Side-chain substitutions in a nanobody modelled against a Streptomyces DUF6299 protein

The target was a DUF6299 family protein from an unclassified Streptomyces, possibly a single domain of it.

Target sequence: MPLRPVLGALGAATAAVLALSTPATAAPGDNLTIDQTARLSADGTVTVYGTYRCFDASGPAFVGAAISQDPSATRYGIGGTRAVCDGAYHRWHDSGTVTSNRLTPGPARVEAALVELRPHNGLPLPHIHASHERNVVLVED

Starting nanobody, numbered sequentially along the chain: QVQLQESGGGLVQAGGSLRLSCAASGSALSDTYITWYRQAPGKQREWVATMIDPYILLYASSVEGRFTLSRDNAKNTVYLQMNSLKPEDTAVYYCNLRRGSDQYWGQGTQVTVSS

Here is the predicted structure of the unmutated complex.
Amino acid sequence: MPLRPVLGALGAATAAVLALSTPATAAPGDNLTIDQTARLSADGTVTVYGTYRCFDASGPAFVGAAISQDPSATRYGIGGTRAVCDGAYHRWHDSGTVTSNRLTPGPARVEAALVELRPHNGLPLPHIHASHERNVVLVED
Amino acid sequence: QVQLQESGGGLVQAGGSLRLSCAASGSALSDTYITWYRQAPGKQREWVATMIDPYILLYASSVEGRFTLSRDNAKNTVYLQMNSLKPEDTAVYYCNLRRGSDQYWGQGTQVTVSS
């Protein structure tokens, strides 16, 4: 199921209330969550948190995230952090600096993905293990 | 009819900078993975950086901190800003767009870093 057309088209504030966590895409056993609170520091650094689980990766894996504060507004990439796919649950966080006048404390939307660079004939190709998006609250540190 | 056109390569002295462009036509960048690879003479093609819509950015350890991905949606173009270039960065740089199971490649742009 594509995440964007279903979620965006419904447009209802009541649907957003029912789903503080929007539909996630994951393989069986894989998991990715986003914490409800993200941090905004004075220098414009945003930190997003969550948990993940993945199994037996053939190549390096990462959790990456992006944030926005208006569905029509620019989405800001936060970078990525290395993931361990050993079948256990782990916490993740990503930190990245965004121009301080572009994000403010308050409601925001985070999109995250657990990605493996899976070898295919010697060439690492992105493979999504799980993805998730969620309304969060940016709080000042 | 997805087509990718790389540009911005050239000759630069070590420590210098270049910005590569990957312009896409026939497909929007939404729900795509844009990946830069590079291939030096006599070597296998290696991964450099990946942009996953929505703006999830991943970098190979050899370029992290020196290379930066960005994009311009109005021009349907992804950029690779390459700073602090080293002779080891000399290669043909290729852009790859992936949408679902489909992949598209550009023709490549040569980057040469002299000491």
């Amino acid at each position: 199921m594509p995440l964007r057309p279903v979620l965006g088209a419904l447009g209802a504030a009541t649907a957003a209330v029912l789903a503080l966590s929007t539909p996630a895409t994951a393989a069986p056993g894989d998991n990715l969550t986003i914490d409800q609170t993200a941090r905004l520091s004075a220098d414009g650094t945003v930190t997003v948190y969550g948990t993940y689980r993945c199994f037996d990766a053939s190549g390096p894996a990462f959790v990456g995230a992006a944030i926005s504060q208006d569905p029509s507004a620019t989405r800001y990439g936060i970078g990525g952090t290395r993931a361990v796919c050993d079948g256990a649950y782990h916490r993740w966080h990503d930190s990245g600096t965004v121009t301080s006048n572009r994000l403010t404390p308050g409601p925001a939307r985070v999109e995250a993905a657990l990605v493996e660079l899976r070898p295919h004939n010697g060439l690492p190709l992105p493979h999504i293990h799980a993805s998730h998006e969620r309304n969060v609250v940016l709080v000042e540190d | 009819q997805v087509q990718l056109q790389e540009s911005g390569g050239g000759l630069v002295q070590a420590g210098g900078s270049l910005r590569l462009s990957c312009a896409a036509s026939g497909s929007a960048l939404s729900d795509t993975y844009i990946t830069w690879y590079r291939q030096a003479p006599g070597k296998q093609r290696e991964w450099v950086a990946t942009m996953i819509d929505p703006y999830i950015l991943l970098y190979a350890s050899s370029v992290e901190g020196r290379f930066t991905l960005s994009r311009d949606n109005a021009k349907n173009t992804v950029y690779l800003q390459m700073n602090s270039l080293k002779p080891e960065d000399t290669a043909v740089y290729y852009c790859n767009l992936r949408r679902g199971s489909d992949q598209y490649w550009g023709q490549g742009t040569q980057v040469t870093v002299s000491s």

All structures and effects described here are predictions from a structural model and have not been verified by measurement.

The first variant placed valine instead of Ile34 in the nanobody's CDR1, where the isoleucine had no persistent contact with the target. The substitution was predicted to be harmless, with no clear gain. Valine also stayed out of the interface, which probably explains why losing one carbon mattered so little. The starting design remained the parent.

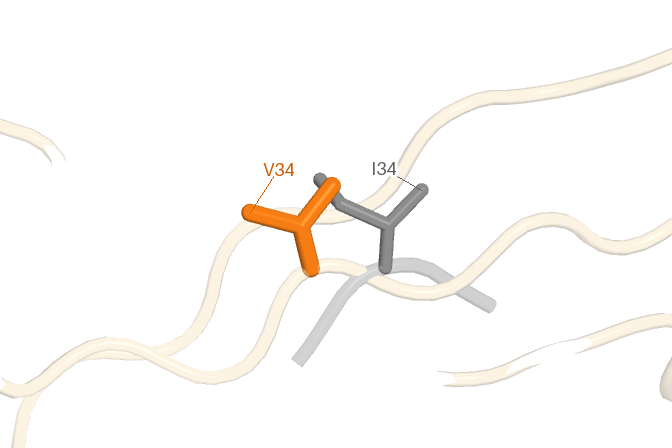
Valine in place of Ile34, with no target residue near enough to draw; close-ups show the old side chain in gray, the new in orange and target residues in blue. The close-ups each come from a single predicted structure, whose polar contacts are dashed; the text goes by what most predictions agree on, which may be fewer bonds.

The next variant had serine in place of Thr35 in CDR1 and tyrosine in place of Leu58 in CDR2. The threonine had grazed target Pro126, and the leucine had rested against target Phe62 and Val115. This variant was far inferior by the score and was dropped. The model could not place it reliably, so no new contacts could be read. A large, polar-tipped ring may have fitted poorly in the leucine's hydrophobic site, although the serine could also have contributed.

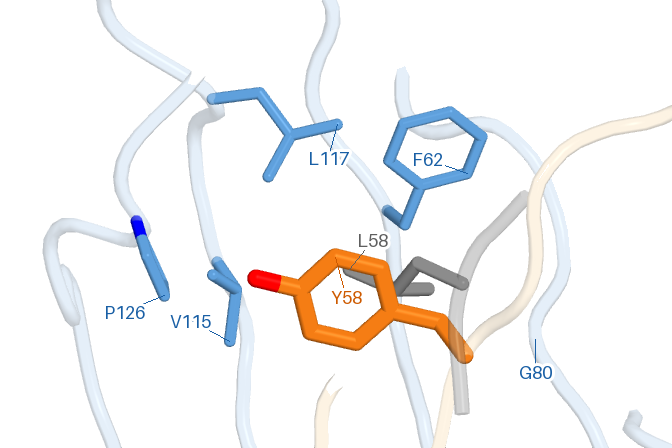
Tyrosine in place of Leu58, with target Phe62, Val115, Leu117 and Pro126.

Arginine was then tested alone in place of Thr50, a CDR2 residue that lay against target Pro126. The variant was predicted to bind much more weakly and was not kept. It too lacked a dependable docking position. A long, charged side chain was probably hard to accommodate where a small one had met the nonpolar proline ring.

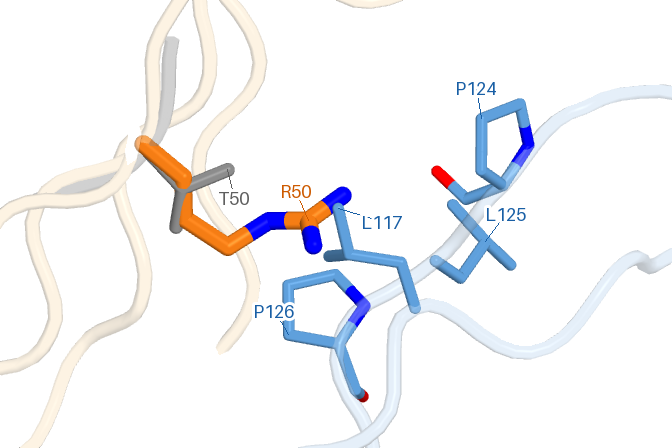
Arginine in place of Thr50, overlaid on the parent's pose, with target Leu117, Pro124, Leu125 and Pro126.

Another variant carried alanine in place of both Tyr55 in CDR2 and Arg98 in CDR3. The tyrosine had leaned on target Arg75, and the nanobody's arginine had hydrogen-bonded to the backbone of target Pro126. The modelled interface improved greatly, and this variant became the parent. Ala55 still touched Arg75, whereas Ala98 made no lasting contact. Evidently neither the ring nor the hydrogen bond was essential, but the contacts did not explain the gain, and it could not be assigned to either substitution.

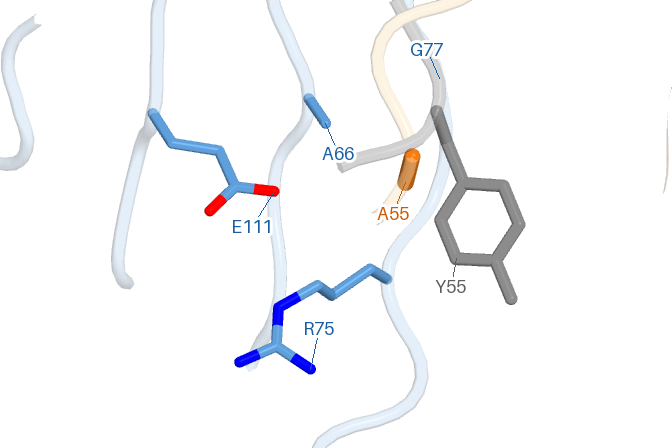
Alanine in place of Tyr55, with target Ala66, Arg75, Gly77 and Glu111.

On this parent, lysine was introduced in place of Asp53, a CDR2 residue with no regular partner on the target. The score was essentially unchanged, and the parent was retained. Lysine found no partner either, so the charge reversal probably had little to act on in this arrangement of the loop.

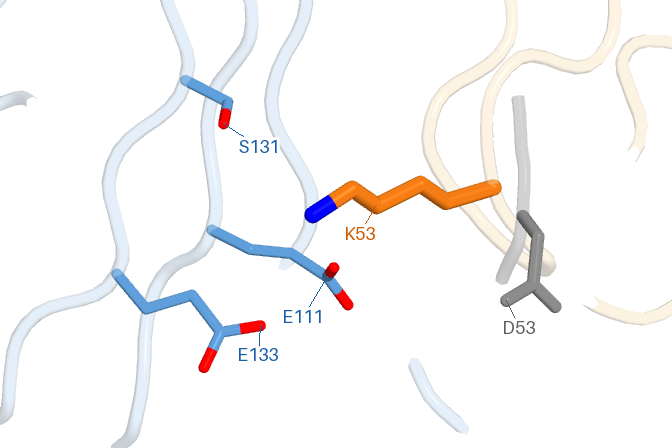
Lysine in place of Asp53, with target Glu111, Ser131 and Glu133.

Two CDR2 residues were next changed together, with threonine in place of Ile52 and valine in place of Ile56. Ile52 had touched target Val115 and Ile128, while Ile56 had covered target Gly64, Ala65, Ala112 and Ala113. Predicted binding was much weaker, and the pair was discarded. Thr52 kept Ile128 but lost Val115, Val56 lost Ala65, and the nanobody shifted, separating its Pro54 from target Arg75. Glycine and alanine leave a low surface that a partner's side chain must reach into, so valine may have been too short. Added polarity at position 52 may also have been costly.

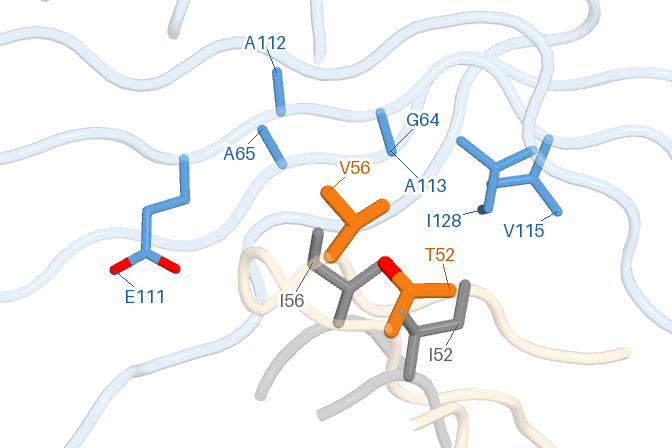
Valine in place of Ile56 and threonine in place of Ile52, with target Gly64, Ala65, Ala112, Ala113, Val115 and Ile128.

Histidine in place of Tyr33 was combined with arginine in place of Ala55. The CDR1 tyrosine had lain against target Ile128, and the alanine against target Arg75. Together they were predicted to be harmless but no real help, so the parent stood. His33 only brushed Ile128, and Arg55 maintained contact with Arg75 despite their like charges. Position 55 therefore appeared to have room for a long, flexible side chain, though opposing effects of the two substitutions could not be excluded.

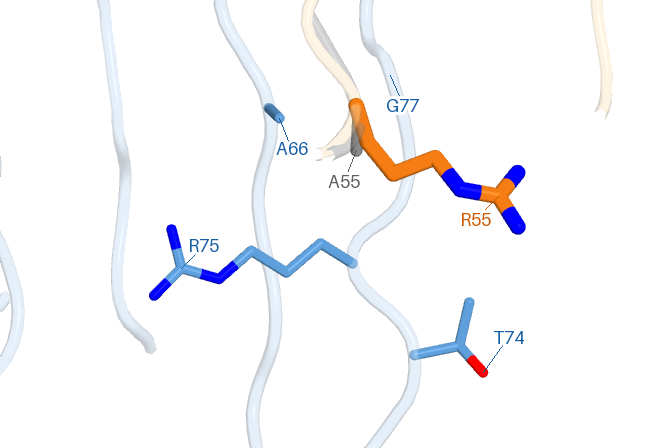
Arginine in place of Ala55, with the parent overlaid on the new pose, beside target Ala66, Thr74, Arg75 and Gly77.

A further variant had valine in place of both Ala55, which had contacted target Arg75, and Leu58, which had spanned target Phe62 and Val115. The modelled interface deteriorated sharply, and neither substitution was carried forward. Val55 added a contact with target Ala66, but Val58 reached only Phe62. The nanobody also moved, and its Pro54 lost Arg75. Shortening residue 58 plausibly broke a hydrophobic bridge across the target's strands, though branching at position 55 may have shared the blame.

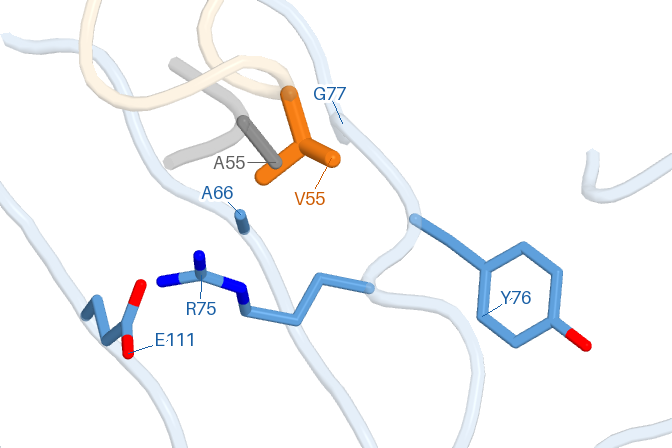
Valine in place of Ala55, with target Ala66, Arg75, Tyr76 and Gly77.

Tyrosine in place of Leu58 was then paired with valine in place of Thr35. As before, the leucine had met target Phe62 and Val115, and the threonine had only skimmed target Pro126. The combination was predicted to be very harmful and was rejected. No trustworthy complex emerged. Tyrosine was common to both poorly placed variants at these positions, making it the likelier cause, but Thr35 had also been replaced each time.

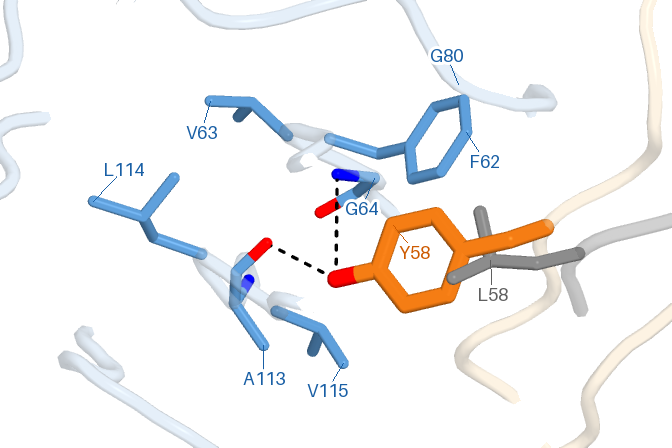
Tyrosine in place of Leu58, with target Phe62, Gly64, Gly80 and Val115.

Glutamate was next tested alone in place of Pro54, which had sat against target Arg75 and Glu111. This variant was predicted to bind more tightly and became the parent. Glu54 formed a salt bridge with Arg75, and the previously unengaged nanobody Asp53 now bound the same arginine through a salt bridge and a backbone hydrogen bond. Nanobody Leu57 gained contact with target Gly77, while Thr50 lost target Pro126 and Ile56 lost target Ala113. The added negative charge, perhaps helped by release of the proline's backbone constraint, apparently let CDR2 settle around the arginine.

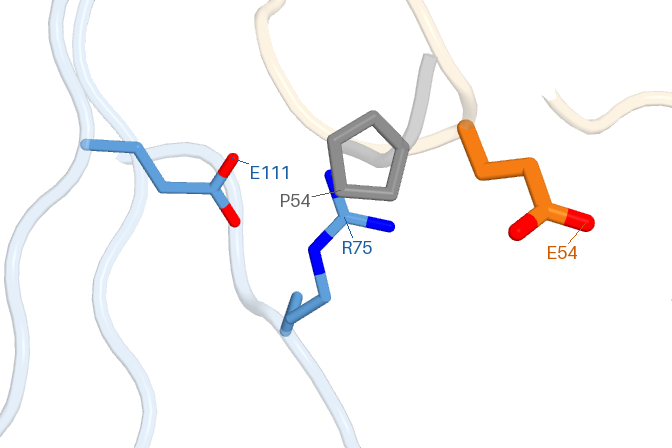
Glutamate in place of Pro54, with target Arg75 and Glu111.

The following variant carried asparagine in place of Tyr33 and proline in place of Leu58. In the new parent, the tyrosine had covered target Pro126 and Ile128, and the leucine target Phe62 and Val115. By the score it was markedly inferior, and it was set aside. Asn33 retained only Pro126, and Pro58 exchanged Val115 for target Gly80. The nanobody slid, gaining contacts through Thr50, Ile52 and Tyr59 but losing those of framework Tyr37 with target Pro124, framework Trp47 with Phe62, and Ala55 with Arg75. Both replacements removed nonpolar bulk, and proline may also have distorted the backbone.

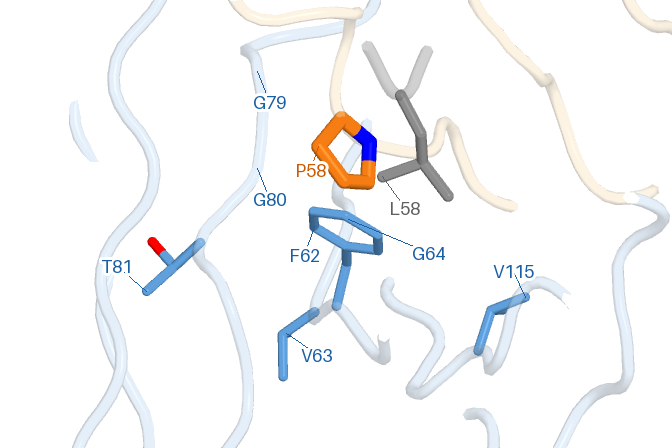
Proline in place of Leu58, with target Phe62, Gly79, Gly80 and Val115.

Phenylalanine in place of Tyr33 was then combined with asparagine in place of Ile52. The tyrosine had contacted target Pro126 and Ile128, and the isoleucine target Val115. The nanobody was predicted to bind far more weakly, and the parent was kept. Phe33 preserved the tyrosine's contacts, but Asn52 had no stable partner and the pose changed. Nanobody Thr50 regained Pro126, and Ala55 moved from target Arg75 to Ala65 and Glu111. Asp53 lost its salt bridge, and Ile56 lost target Gly64. A polar amide facing the hydrophobic Val115 was the more likely source of the disruption.

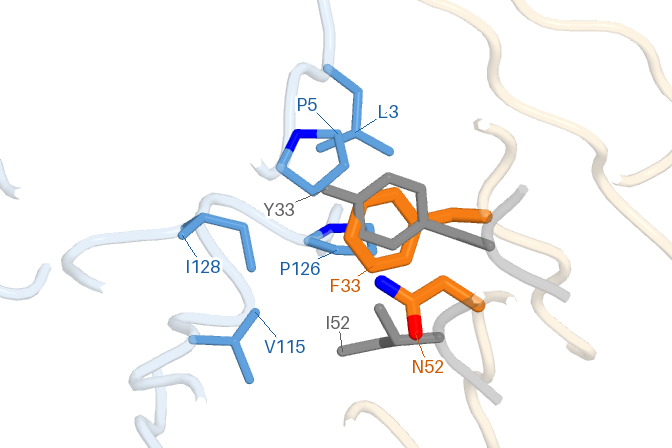
Phenylalanine in place of Tyr33 and asparagine in place of Ile52, with target Val115, Pro126 and Ile128.

Phenylalanine in place of Tyr33 was also tested with valine in place of Ile52, starting from the same contacts with target Pro126, Ile128 and Val115. The modelled interface improved, and both substitutions passed into the parent. Phe33 held Pro126 and Ile128, Val52 lightly touched Val115 and Ile128, and nanobody Thr50 recovered Pro126. Since this variant differed from the preceding one only at position 52, valine was clearly preferred to asparagine there, probably because it kept the site nonpolar. The gain over the earlier parent could not be divided between Phe33 and Val52.

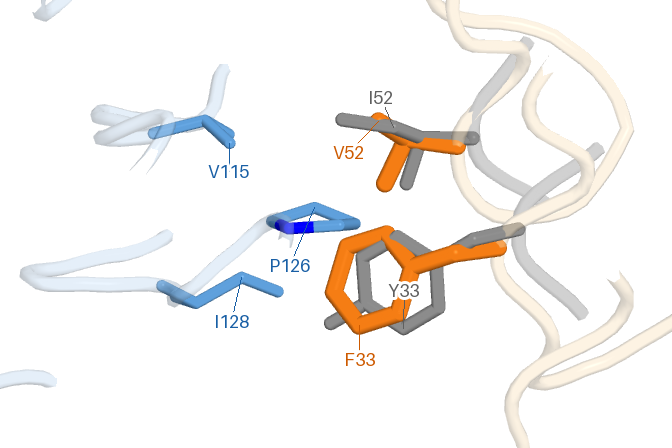
Phenylalanine in place of Tyr33 and valine in place of Ile52, with target Val115, Pro126 and Ile128.

Next came valine in place of Ile56 and phenylalanine in place of Leu57. The isoleucine had covered target Gly64, Ala65, Ala112 and Ala113, and the leucine had rested on target Gly77. The pair was predicted to be strongly harmful and was not adopted. Val56 lost Ala112 and Ala113, while Phe57 left Gly77 and made only glancing contact with target Gly79 and Gly80. Valine again seemed too short for this shallow patch, although it was never tested alone and the displaced ring may have added to the loss.

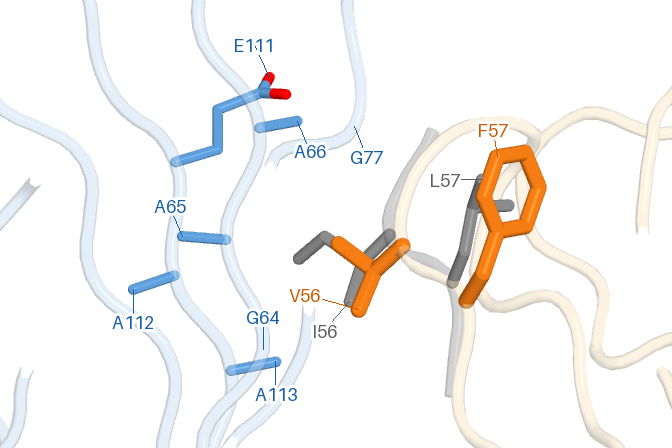
Valine in place of Ile56 and phenylalanine in place of Leu57, with target Gly64, Ala65, Gly77, Ala112 and Ala113.

Arginine in place of Asp53 was combined with tyrosine in place of Ala55. The aspartate had held target Arg75 by a salt bridge and a backbone hydrogen bond, while lying near the like-charged target Glu111. The alanine had also touched Arg75. This variant was inferior by the score, and the parent was retained. Arg53 paired with Glu111, nanobody Ile56 also reached Glu111, and Tyr55 stayed against Arg75, but neither residue 53 nor Glu54 now formed a salt bridge with Arg75. A positive charge at position 53 had been neutral before Glu54 was present, so the cost here may have come from dismantling the acidic pair, from restoring the tyrosine, or from both.

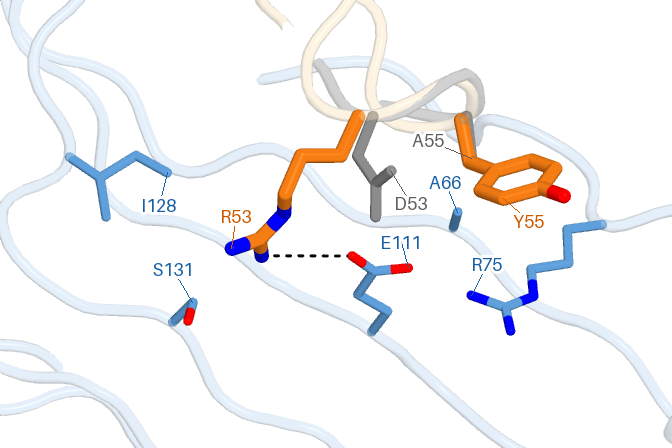
Arginine in place of Asp53 and tyrosine in place of Ala55, with target Ala66, Arg75 and Glu111.

The best design overall carried phenylalanine in place of Tyr33, valine in place of Ile52, glutamate in place of Pro54, and alanine in place of Tyr55 and Arg98. It was predicted to bind much more tightly than the starting nanobody, and its interface was modelled with confidence.

Final nanobody: QVQLQESGGGLVQAGGSLRLSCAASGSALSDTFITWYRQAPGKQREWVATMVDEAILLYASSVEGRFTLSRDNAKNTVYLQMNSLKPEDTAVYYCNLARGSDQYWGQGTQVTVSS

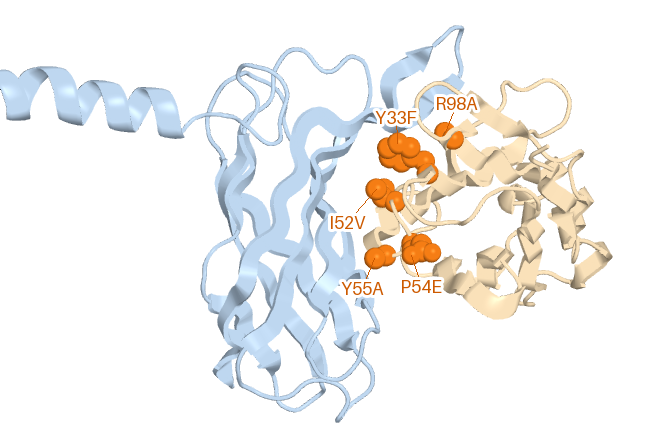
The final complex, with the target in pale blue, the nanobody in pale orange and side chains that differ from the start as orange spheres.

For this target, the predictions favored a binder that covered the nonpolar strands and offered negative charge to the loop residue Arg75. CDR2 did much of this, with Asp53 and Glu54 pairing with the arginine, Ile56 filling the low surface at target Gly64, Ala65, Ala112 and Ala113, Leu57 lying on target Gly77, and Leu58 bridging target Phe62 and Val115. Target Pro126 and Ile128 suited a ring at nanobody position 33 and a compact aliphatic residue at 52, with the small Thr50 against the proline. Framework Tyr37, Arg45, Trp47 and Trp105, together with CDR3 Gln103, covered target Phe62, Leu117 and Leu123 to Leu125, and Tyr37 hydrogen-bonded to the Pro124 backbone, though none of these nanobody residues was varied. Alanine at positions 55 and 98 was favored as a pair. The predictions argued most directly against arginine at 50 and asparagine at 52. With less certainty, because the substitutions came in pairs, they also argued against threonine at 52, shortening Ile56, replacing Leu58 with tyrosine, valine or proline, and giving up the acidic pair at Arg75.